Interviewer: The target is the bacterial large ribosomal subunit protein uL24: MPARIKKGDNVTVLSGKDKGRGGKVLRVYPKDKLLLIEGINLKKRHRRPRKAGEKGSIVQMPAPMPISKVMIQCPNCQKAARVKIKIMDNGEKKRSCKKCEVEF

The starting binder is an antibody Fv, numbered sequentially along each chain: VH: EVQLVQSGAEVKKPGSSVKVSCKASGYTFTSFFIHWVRQAPGQGLEWIGEIFPKRDTANYNQKFKDRATLTVDKSTSTAYMELSSLRSEDTAVYYCARDRSRNSAFDYFAIWGQGTLVTVSS VL: DIQMTQSPSSVSASVGDRVTITCKASQGVNIAFAWYQQKPGKSPKLLIYAAGRLESGVPSRFSDSGSGTDFTLTISSLQPEDFATYFCQQSFSDTDTFGGGTKVEIK

Where do they meet?

Designer: All structures and binding effects here, however plausible, are computed rather than measured. The site is mostly target loops, around Asn76 to Ala80 and Lys98 to Val102. Heavy-chain Glu50, Asp99 and Asp107 and light-chain Asp94 form salt bridges among target Lys79, Lys98 and Lys99. Heavy-chain Phe33 and Phe52 rest on target Cys77, while the light chain also reaches target Leu14 and Lys19.

Interviewer: Is heavy-chain alanine 105 to valine tolerated without loss of affinity?

Designer: No, predicted affinity falls. In CDR-H3, the alanine fits against target Thr12, Gln73 and Ala80 and shares a backbone hydrogen bond with Ala80. The valine design cannot be placed reliably, so crowding by its branched side chain is only a guess.

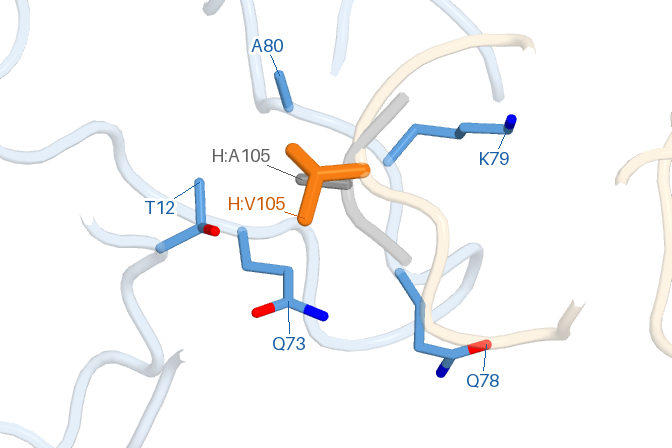
Heavy-chain alanine 105 to valine near target Thr12, Gln73 and Ala80, with the old side chain gray, the new one orange and target residues blue. Throughout, dashed lines are the polar contacts of just the one model drawn; the text follows the consensus of the predictions, so the two can differ.

Interviewer: Give a verdict on light-chain arginine 53 to lysine: tighter, looser or the same?

Designer: About the same, as predicted, so the start remains the running best. This CDR-L2 arginine hydrogen-bonds to the backbones of target Lys17 and Lys19 but sits near positively charged target Arg21. Lysine keeps only the Lys19 bond and avoids that like charge, so loss and relief may cancel.

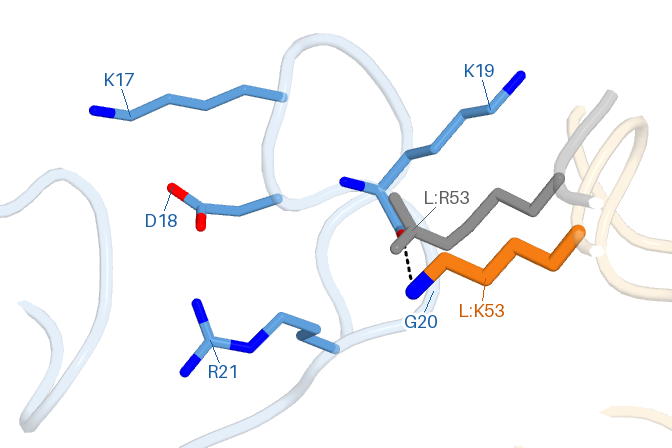
Light-chain arginine 53 to lysine near target Lys17, Lys19 and Arg21.

Interviewer: What happens to affinity with light-chain phenylalanine 92 to lysine?

Designer: Predicted affinity rises, making this the running best. The CDR-L3 phenylalanine only grazes target Arg82, and lysine finds no lasting partner. Elsewhere, heavy-chain Thr57 gains contact with target Glu101, while some packing on target Ala80 and the bond to target Lys17 disappear. These contacts don't clearly explain the gain.

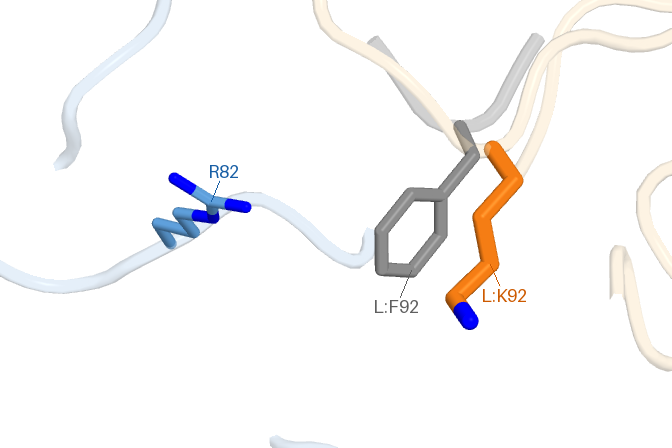
Light-chain phenylalanine 92 to lysine near target Arg82.

Interviewer: Is heavy-chain asparagine 59 to arginine tolerated on top of that?

Designer: No, modelled affinity drops. The CDR-H2 asparagine hydrogen-bonds to the backbone of target Lys99. Arginine gives up that bond and brings a positive charge near the lysine, and other heavy-chain residues lose packing on target Lys99 and Cys100. In this design, nothing seems to repay those costs.

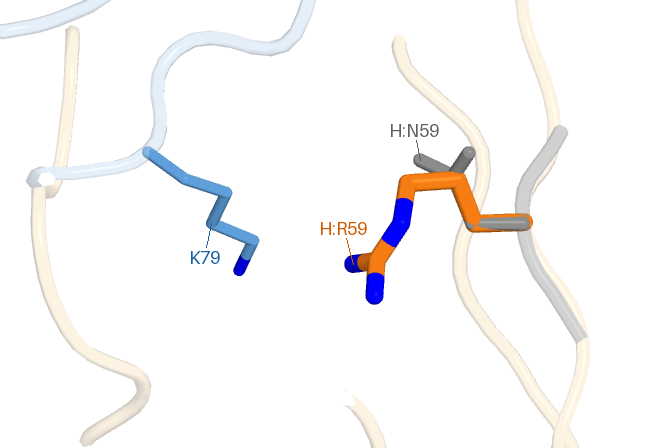
Heavy-chain asparagine 59 to arginine with target Lys79, the old binder overlaid on the new pose.

Interviewer: Tighter or looser for heavy-chain asparagine 59 to aspartate with heavy-chain phenylalanine 106 to tryptophan?

Designer: Far looser, the prediction says. The substitutions put at risk the asparagine's bond to target Lys99 and the CDR-H3 phenylalanine's fit against target Leu14 and Ala80. No dependable structure emerges, and neither substitution can be blamed alone.

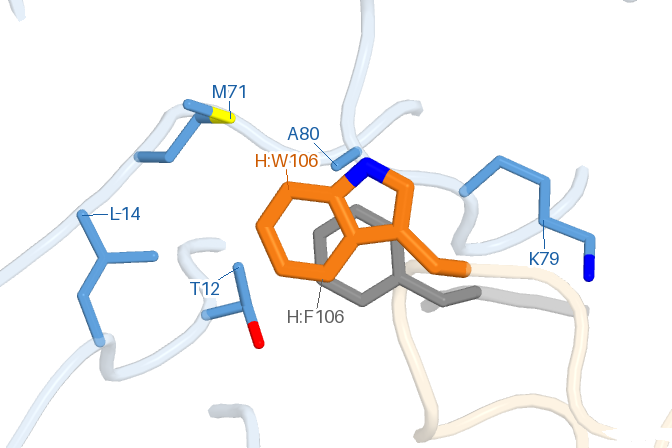
Heavy-chain phenylalanine 106 to tryptophan near target Leu14, Met71 and Ala80.

Interviewer: What does heavy-chain arginine 102 to glutamate do to affinity?

Designer: Computed affinity falls sharply. This CDR-H3 arginine only brushes target Cys77 and Gln78, and the glutamate design has no trustworthy pose, so direct contacts don't explain it. Reversing the charge might disturb the loop's own shape.

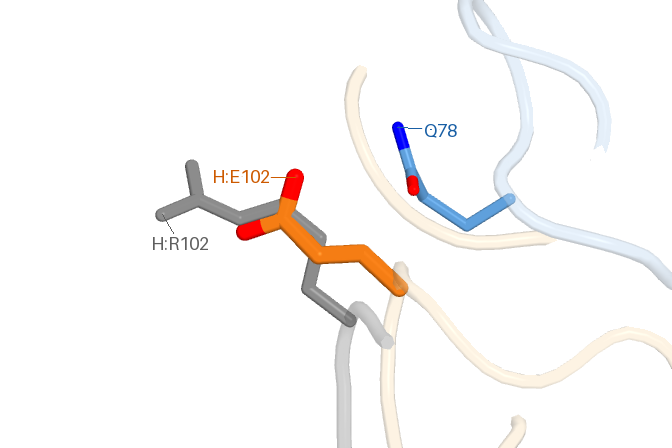
Heavy-chain arginine 102 to glutamate near target Gln78, overlaid on the earlier design's pose.

Interviewer: Does the heavy chain tolerate threonine 57 to valine together with alanine 105 to proline?

Designer: Yes, and predicted affinity even improves, so both join light-chain Lys92 in the running best. In CDR-H2, valine lies against target Cys100 and Glu101 as threonine does. Proline keeps the contact with target Thr12 and the backbone bond with Ala80, and trades packing on Gln73 for Ala80. Heavy-chain Lys54 loses its bond to target Asn76. Proline may stiffen CDR-H3 in a useful shape, but the credit belongs to the pair.

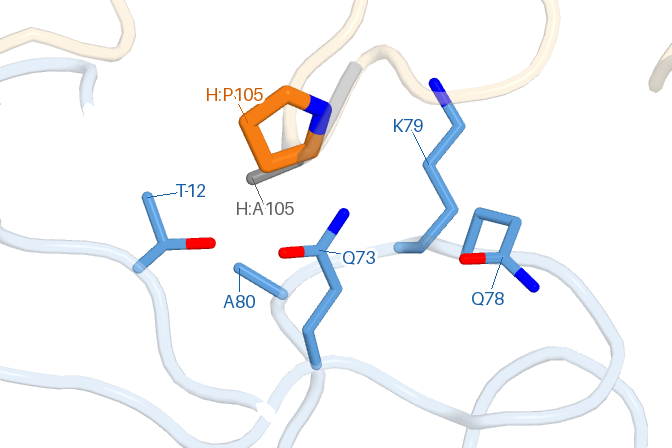
Heavy-chain alanine 105 to proline near target Thr12, Gln73 and Ala80.

Interviewer: Your verdict on heavy-chain phenylalanine 52 to arginine with light-chain asparagine 30 to leucine?

Designer: Looser, by prediction. The CDR-H2 ring covers target Cys77 and Cys100. Arginine keeps Cys77 and bonds to the backbone of target Asn76, but both it and heavy-chain Arg55 let go of Cys100. In CDR-L1, leucine only skims target Leu14, which asparagine packs against. Either loss could matter.

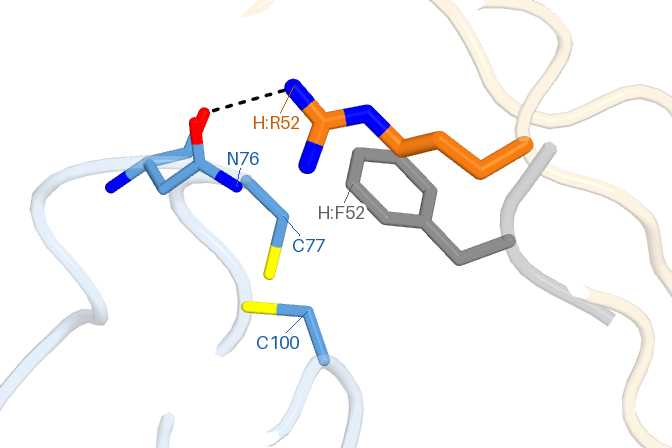
Heavy-chain phenylalanine 52 to arginine near target Asn76, Cys77 and Cys100.

Interviewer: What happens with arginine 55 to asparagine and serine 104 to threonine, both heavy-chain?

Designer: Expected affinity falls. Asparagine preserves the CDR-H2 bond to the backbone of target Cys100, but lacks arginine's long side chain lying across target Cys100 and Val102. Threonine keeps serine's backbone bond to target Lys79, though its CDR-H3 neighbours lose contacts with target Gln73 and Met71. Thinner packing is a plausible cause.

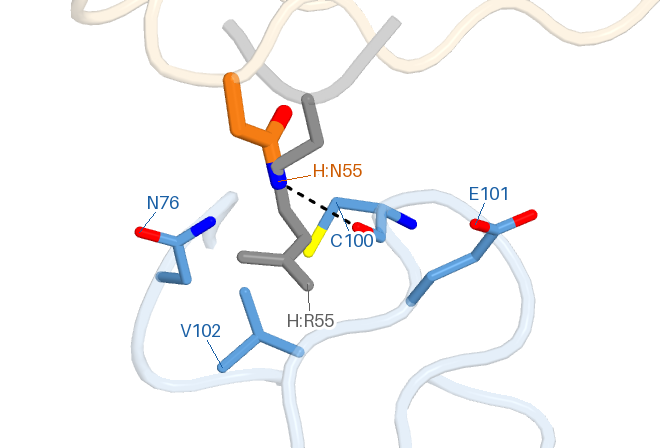
Heavy-chain arginine 55 to asparagine near target Cys100 and Val102.

Interviewer: Are heavy-chain valine 57 to asparagine and heavy-chain serine 104 to aspartate tolerated?

Designer: No, predicted affinity declines. Asparagine gains a bond to the backbone of target Lys99 but leaves target Glu101. Aspartate loses the backbone bond to target Lys79, and heavy-chain Phe106 comes off target Leu14. An acid placed near a lysine evidently need not pair with it.

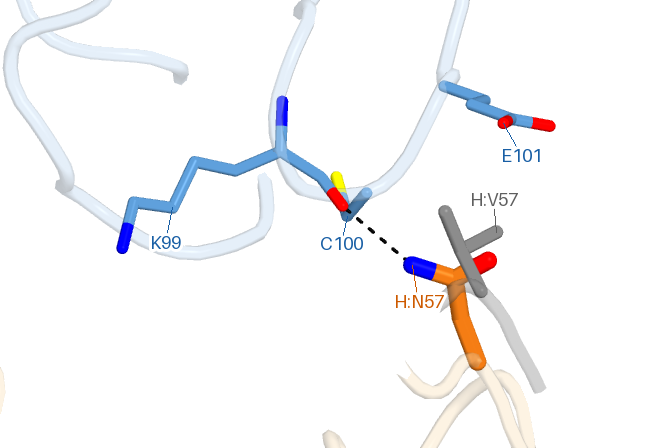
Heavy-chain valine 57 to asparagine near target Lys99, Cys100 and Glu101.

Interviewer: Tighter, looser or the same for valine 57 to alanine and phenylalanine 106 to methionine in the heavy chain?

Designer: Much looser in the prediction. Alanine hardly reaches the target where valine meets Cys100 and Glu101. Methionine holds on to target Lys79 and Ala80 but loses the ring's contacts with target Leu14 and Met71. Losing packing in two places probably outweighs the polar contacts gained elsewhere.

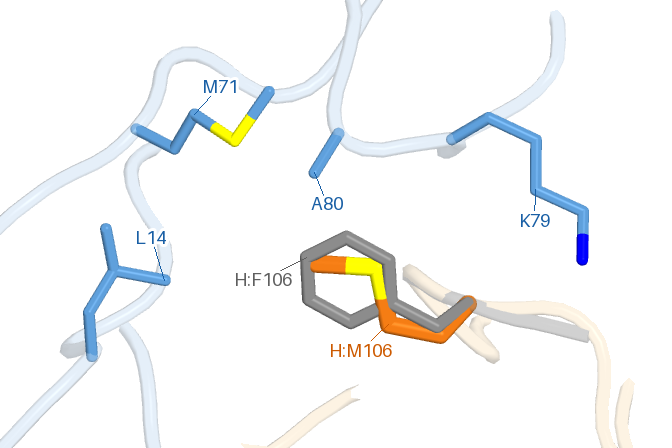
Heavy-chain phenylalanine 106 to methionine near target Leu14, Met71 and Ala80.

Interviewer: How does affinity respond to heavy-chain phenylalanine 33 to serine?

Designer: Predicted affinity falls steeply. This CDR-H1 ring touches target Cys77, Lys79 and Lys99, spanning both main loops of the site. The serine design yields no reliable structure. Presumably, with the surrounding residues unchanged, nothing makes up for the missing ring.

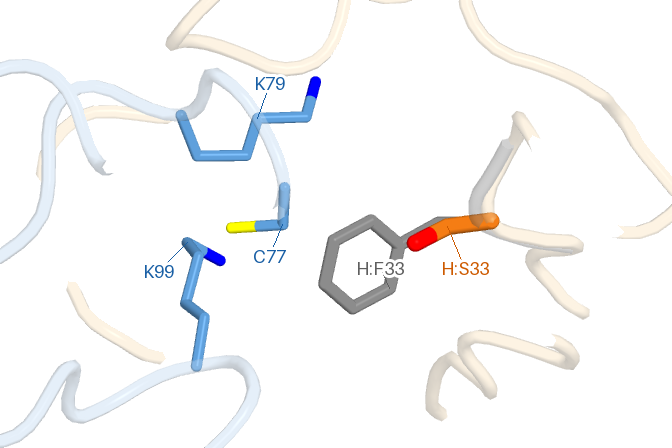
Heavy-chain phenylalanine 33 to serine near target Cys77, Lys79 and Lys99, overlaid on the earlier design's pose.

Interviewer: Can the heavy chain take aspartate 99 to phenylalanine plus phenylalanine 106 to tyrosine?

Designer: No, the modelled loss of affinity is large. The CDR-H3 aspartate's salt bridge with target Lys79 gives way to a ring that scarcely meets the target. Tyrosine keeps target Met71 and Ala80 but loses Leu14 and the backbone bond to Lys79, and heavy-chain Asn103 and Ser104 lose their backbone bonds too. Heavy-chain Glu50 picks up Lys79, apparently without making up the difference.

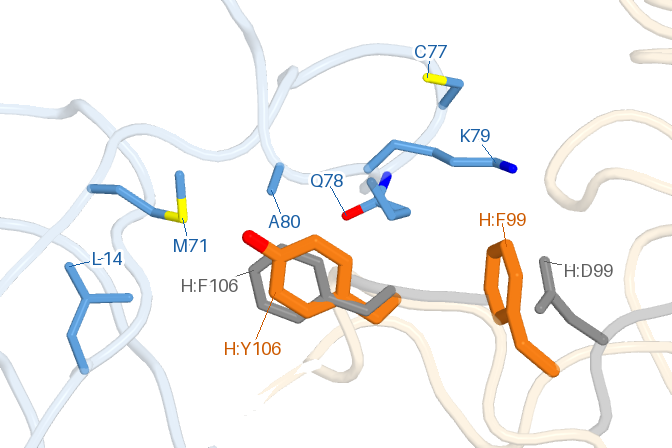
Heavy-chain aspartate 99 to phenylalanine and phenylalanine 106 to tyrosine near target Leu14, Met71 and Lys79.

Interviewer: And the verdict on heavy-chain phenylalanine 33 to glycine?

Designer: Far looser, as computed, with no settled pose. Glycine has no side chain to replace the ring against target Cys77, Lys79 and Lys99, and it may also make CDR-H1 more flexible.

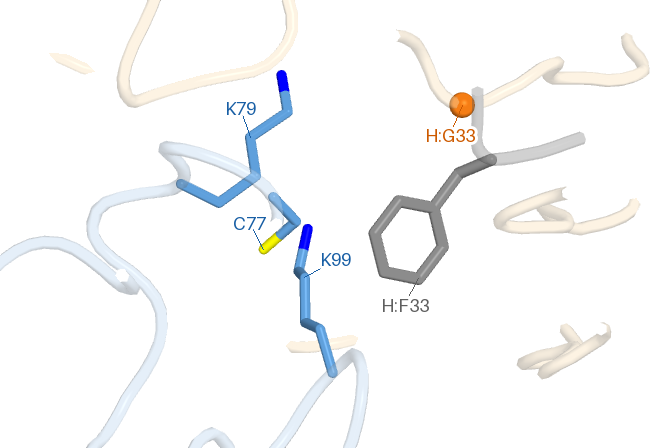
Heavy-chain phenylalanine 33 to glycine near target Cys77, Lys79 and Lys99.

Interviewer: What happens with heavy-chain arginine 55 to tryptophan and heavy-chain valine 57 to threonine?

Designer: Predicted affinity falls a long way. The arginine and valine together cover target Cys100 through Val102, and the new design cannot be positioned with confidence. Threonine is accommodated in earlier designs, which casts suspicion on the bulky tryptophan without isolating it.

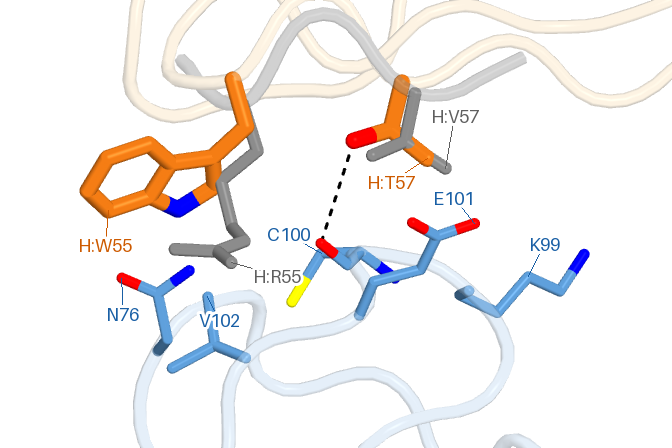
Heavy-chain arginine 55 to tryptophan and valine 57 to threonine near target Cys100, Glu101 and Val102.

Interviewer: Is light-chain asparagine 30 to methionine tolerated?

Designer: Yes, with predicted affinity about unchanged, so the running best keeps asparagine. Both side chains lean on target Leu14, suggesting that this contact accepts either a polar or a nonpolar partner.

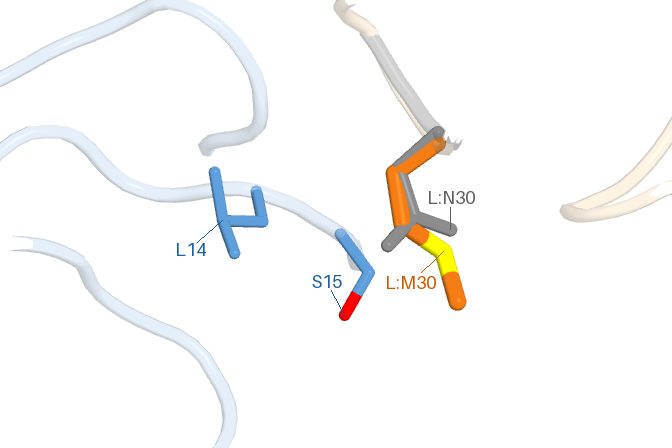
Light-chain asparagine 30 to methionine near target Leu14 and Ser15.

Interviewer: Tighter or looser for heavy-chain phenylalanine 52 to leucine with light-chain isoleucine 31 to phenylalanine?

Designer: Looser, as modelled. Leucine makes only glancing contact with target Cys77 and Cys100, where the ring packs. In CDR-L1, the new phenylalanine keeps target Leu14 and Gly20 and swaps Lys19 for Thr12. Heavy-chain Asn103 also loses its bond to target Gln73. The cysteines may prefer a broad, flat partner, though either substitution could be responsible.

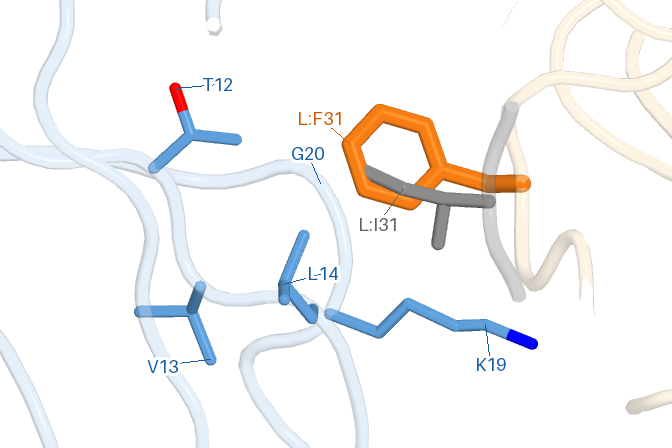
Light-chain isoleucine 31 to phenylalanine near target Thr12, Leu14, Lys19 and Gly20.

Interviewer: What happens to affinity when heavy-chain phenylalanine 33 to serine and heavy-chain asparagine 59 to arginine come together?

Designer: Predicted affinity rises, and this becomes the running best, although each substitution fares worse alone. The binder shifts on the target. Serine gives up the ring's packing and hydrogen-bonds to target Gln78. Arginine loses asparagine's backbone bond but lies along target Lys99 and Cys100, despite the like charge. Heavy-chain Glu50 switches its salt bridge from target Lys99 to Lys79, and heavy-chain Phe52 trades target Cys100 for Gln78. Removing the ring may allow a pose in which arginine is useful, though the design with arginine alone also lacks heavy-chain Val57 and Pro105.

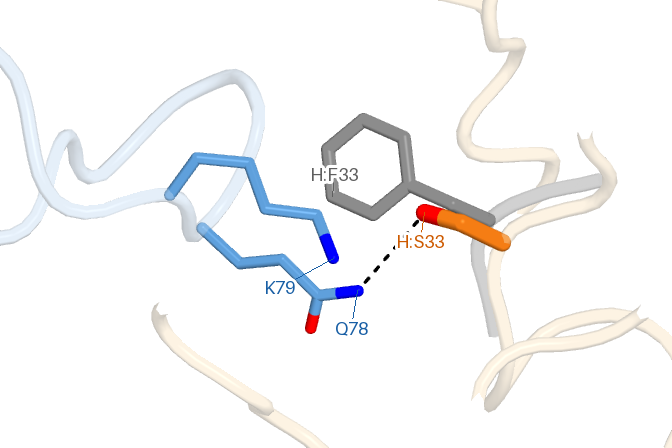
Heavy-chain phenylalanine 33 to serine near target Gln78 and Lys79, the old binder overlaid on the new pose.

Interviewer: Which design is best overall?

Designer: That one, carrying heavy-chain Ser33, Val57, Arg59 and Pro105 and light-chain Lys92, which now touches target Met71. It has a confidently modelled interface and is predicted to bind far better than the start: VH: EVQLVQSGAEVKKPGSSVKVSCKASGYTFTSFSIHWVRQAPGQGLEWIGEIFPKRDVARYNQKFKDRATLTVDKSTSTAYMELSSLRSEDTAVYYCARDRSRNSPFDYFAIWGQGTLVTVSS VL: DIQMTQSPSSVSASVGDRVTITCKASQGVNIAFAWYQQKPGKSPKLLIYAAGRLESGVPSRFSDSGSGTDFTLTISSLQPEDFATYFCQQSKSDTDTFGGGTKVEIK

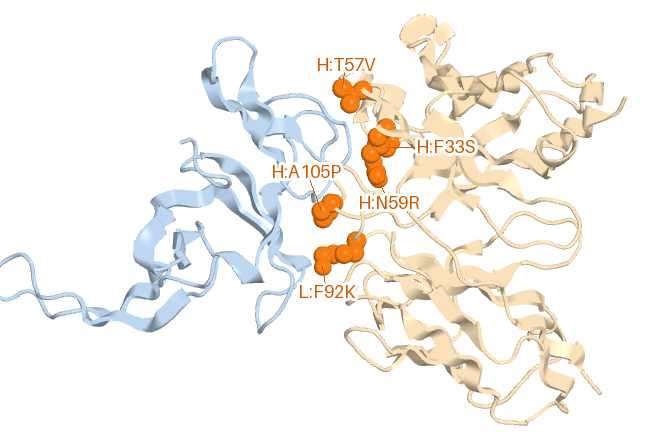
The whole final complex, with the target pale blue, the binder pale orange and side chains that differ from the start as orange spheres.

Interviewer: So what does this target want from a binder?

Designer: The predictions favor acidic side chains around target Lys79, supplied by heavy-chain Glu50, Asp99 and Asp107. They favor a CDR-H3 whose backbone bonds to target Gln73 and Gln78 through Ala80, with serine at 104, proline at 105 and a phenylalanine at 106 covering target Leu14, Met71 and Ala80.

In CDR-H2, they favor an aromatic ring at 52 against target Cys77, a long arginine at 55 and a compact valine at 57 against target Cys100, although that evidence comes from paired substitutions. Heavy-chain positions 33 and 59 are best chosen together: phenylalanine with asparagine or, better, serine with arginine. In the light chain, lysine is preferred to phenylalanine at 92, while 30 and 53 allow some latitude.

In the heavy chain, the predictions argue against shrinking position 33 alone, putting valine at 105 or reversing the charge at 102, however peripheral it looks. They also suggest that a new hydrogen bond seldom repays lost packing here unless the surrounding interface adjusts with it.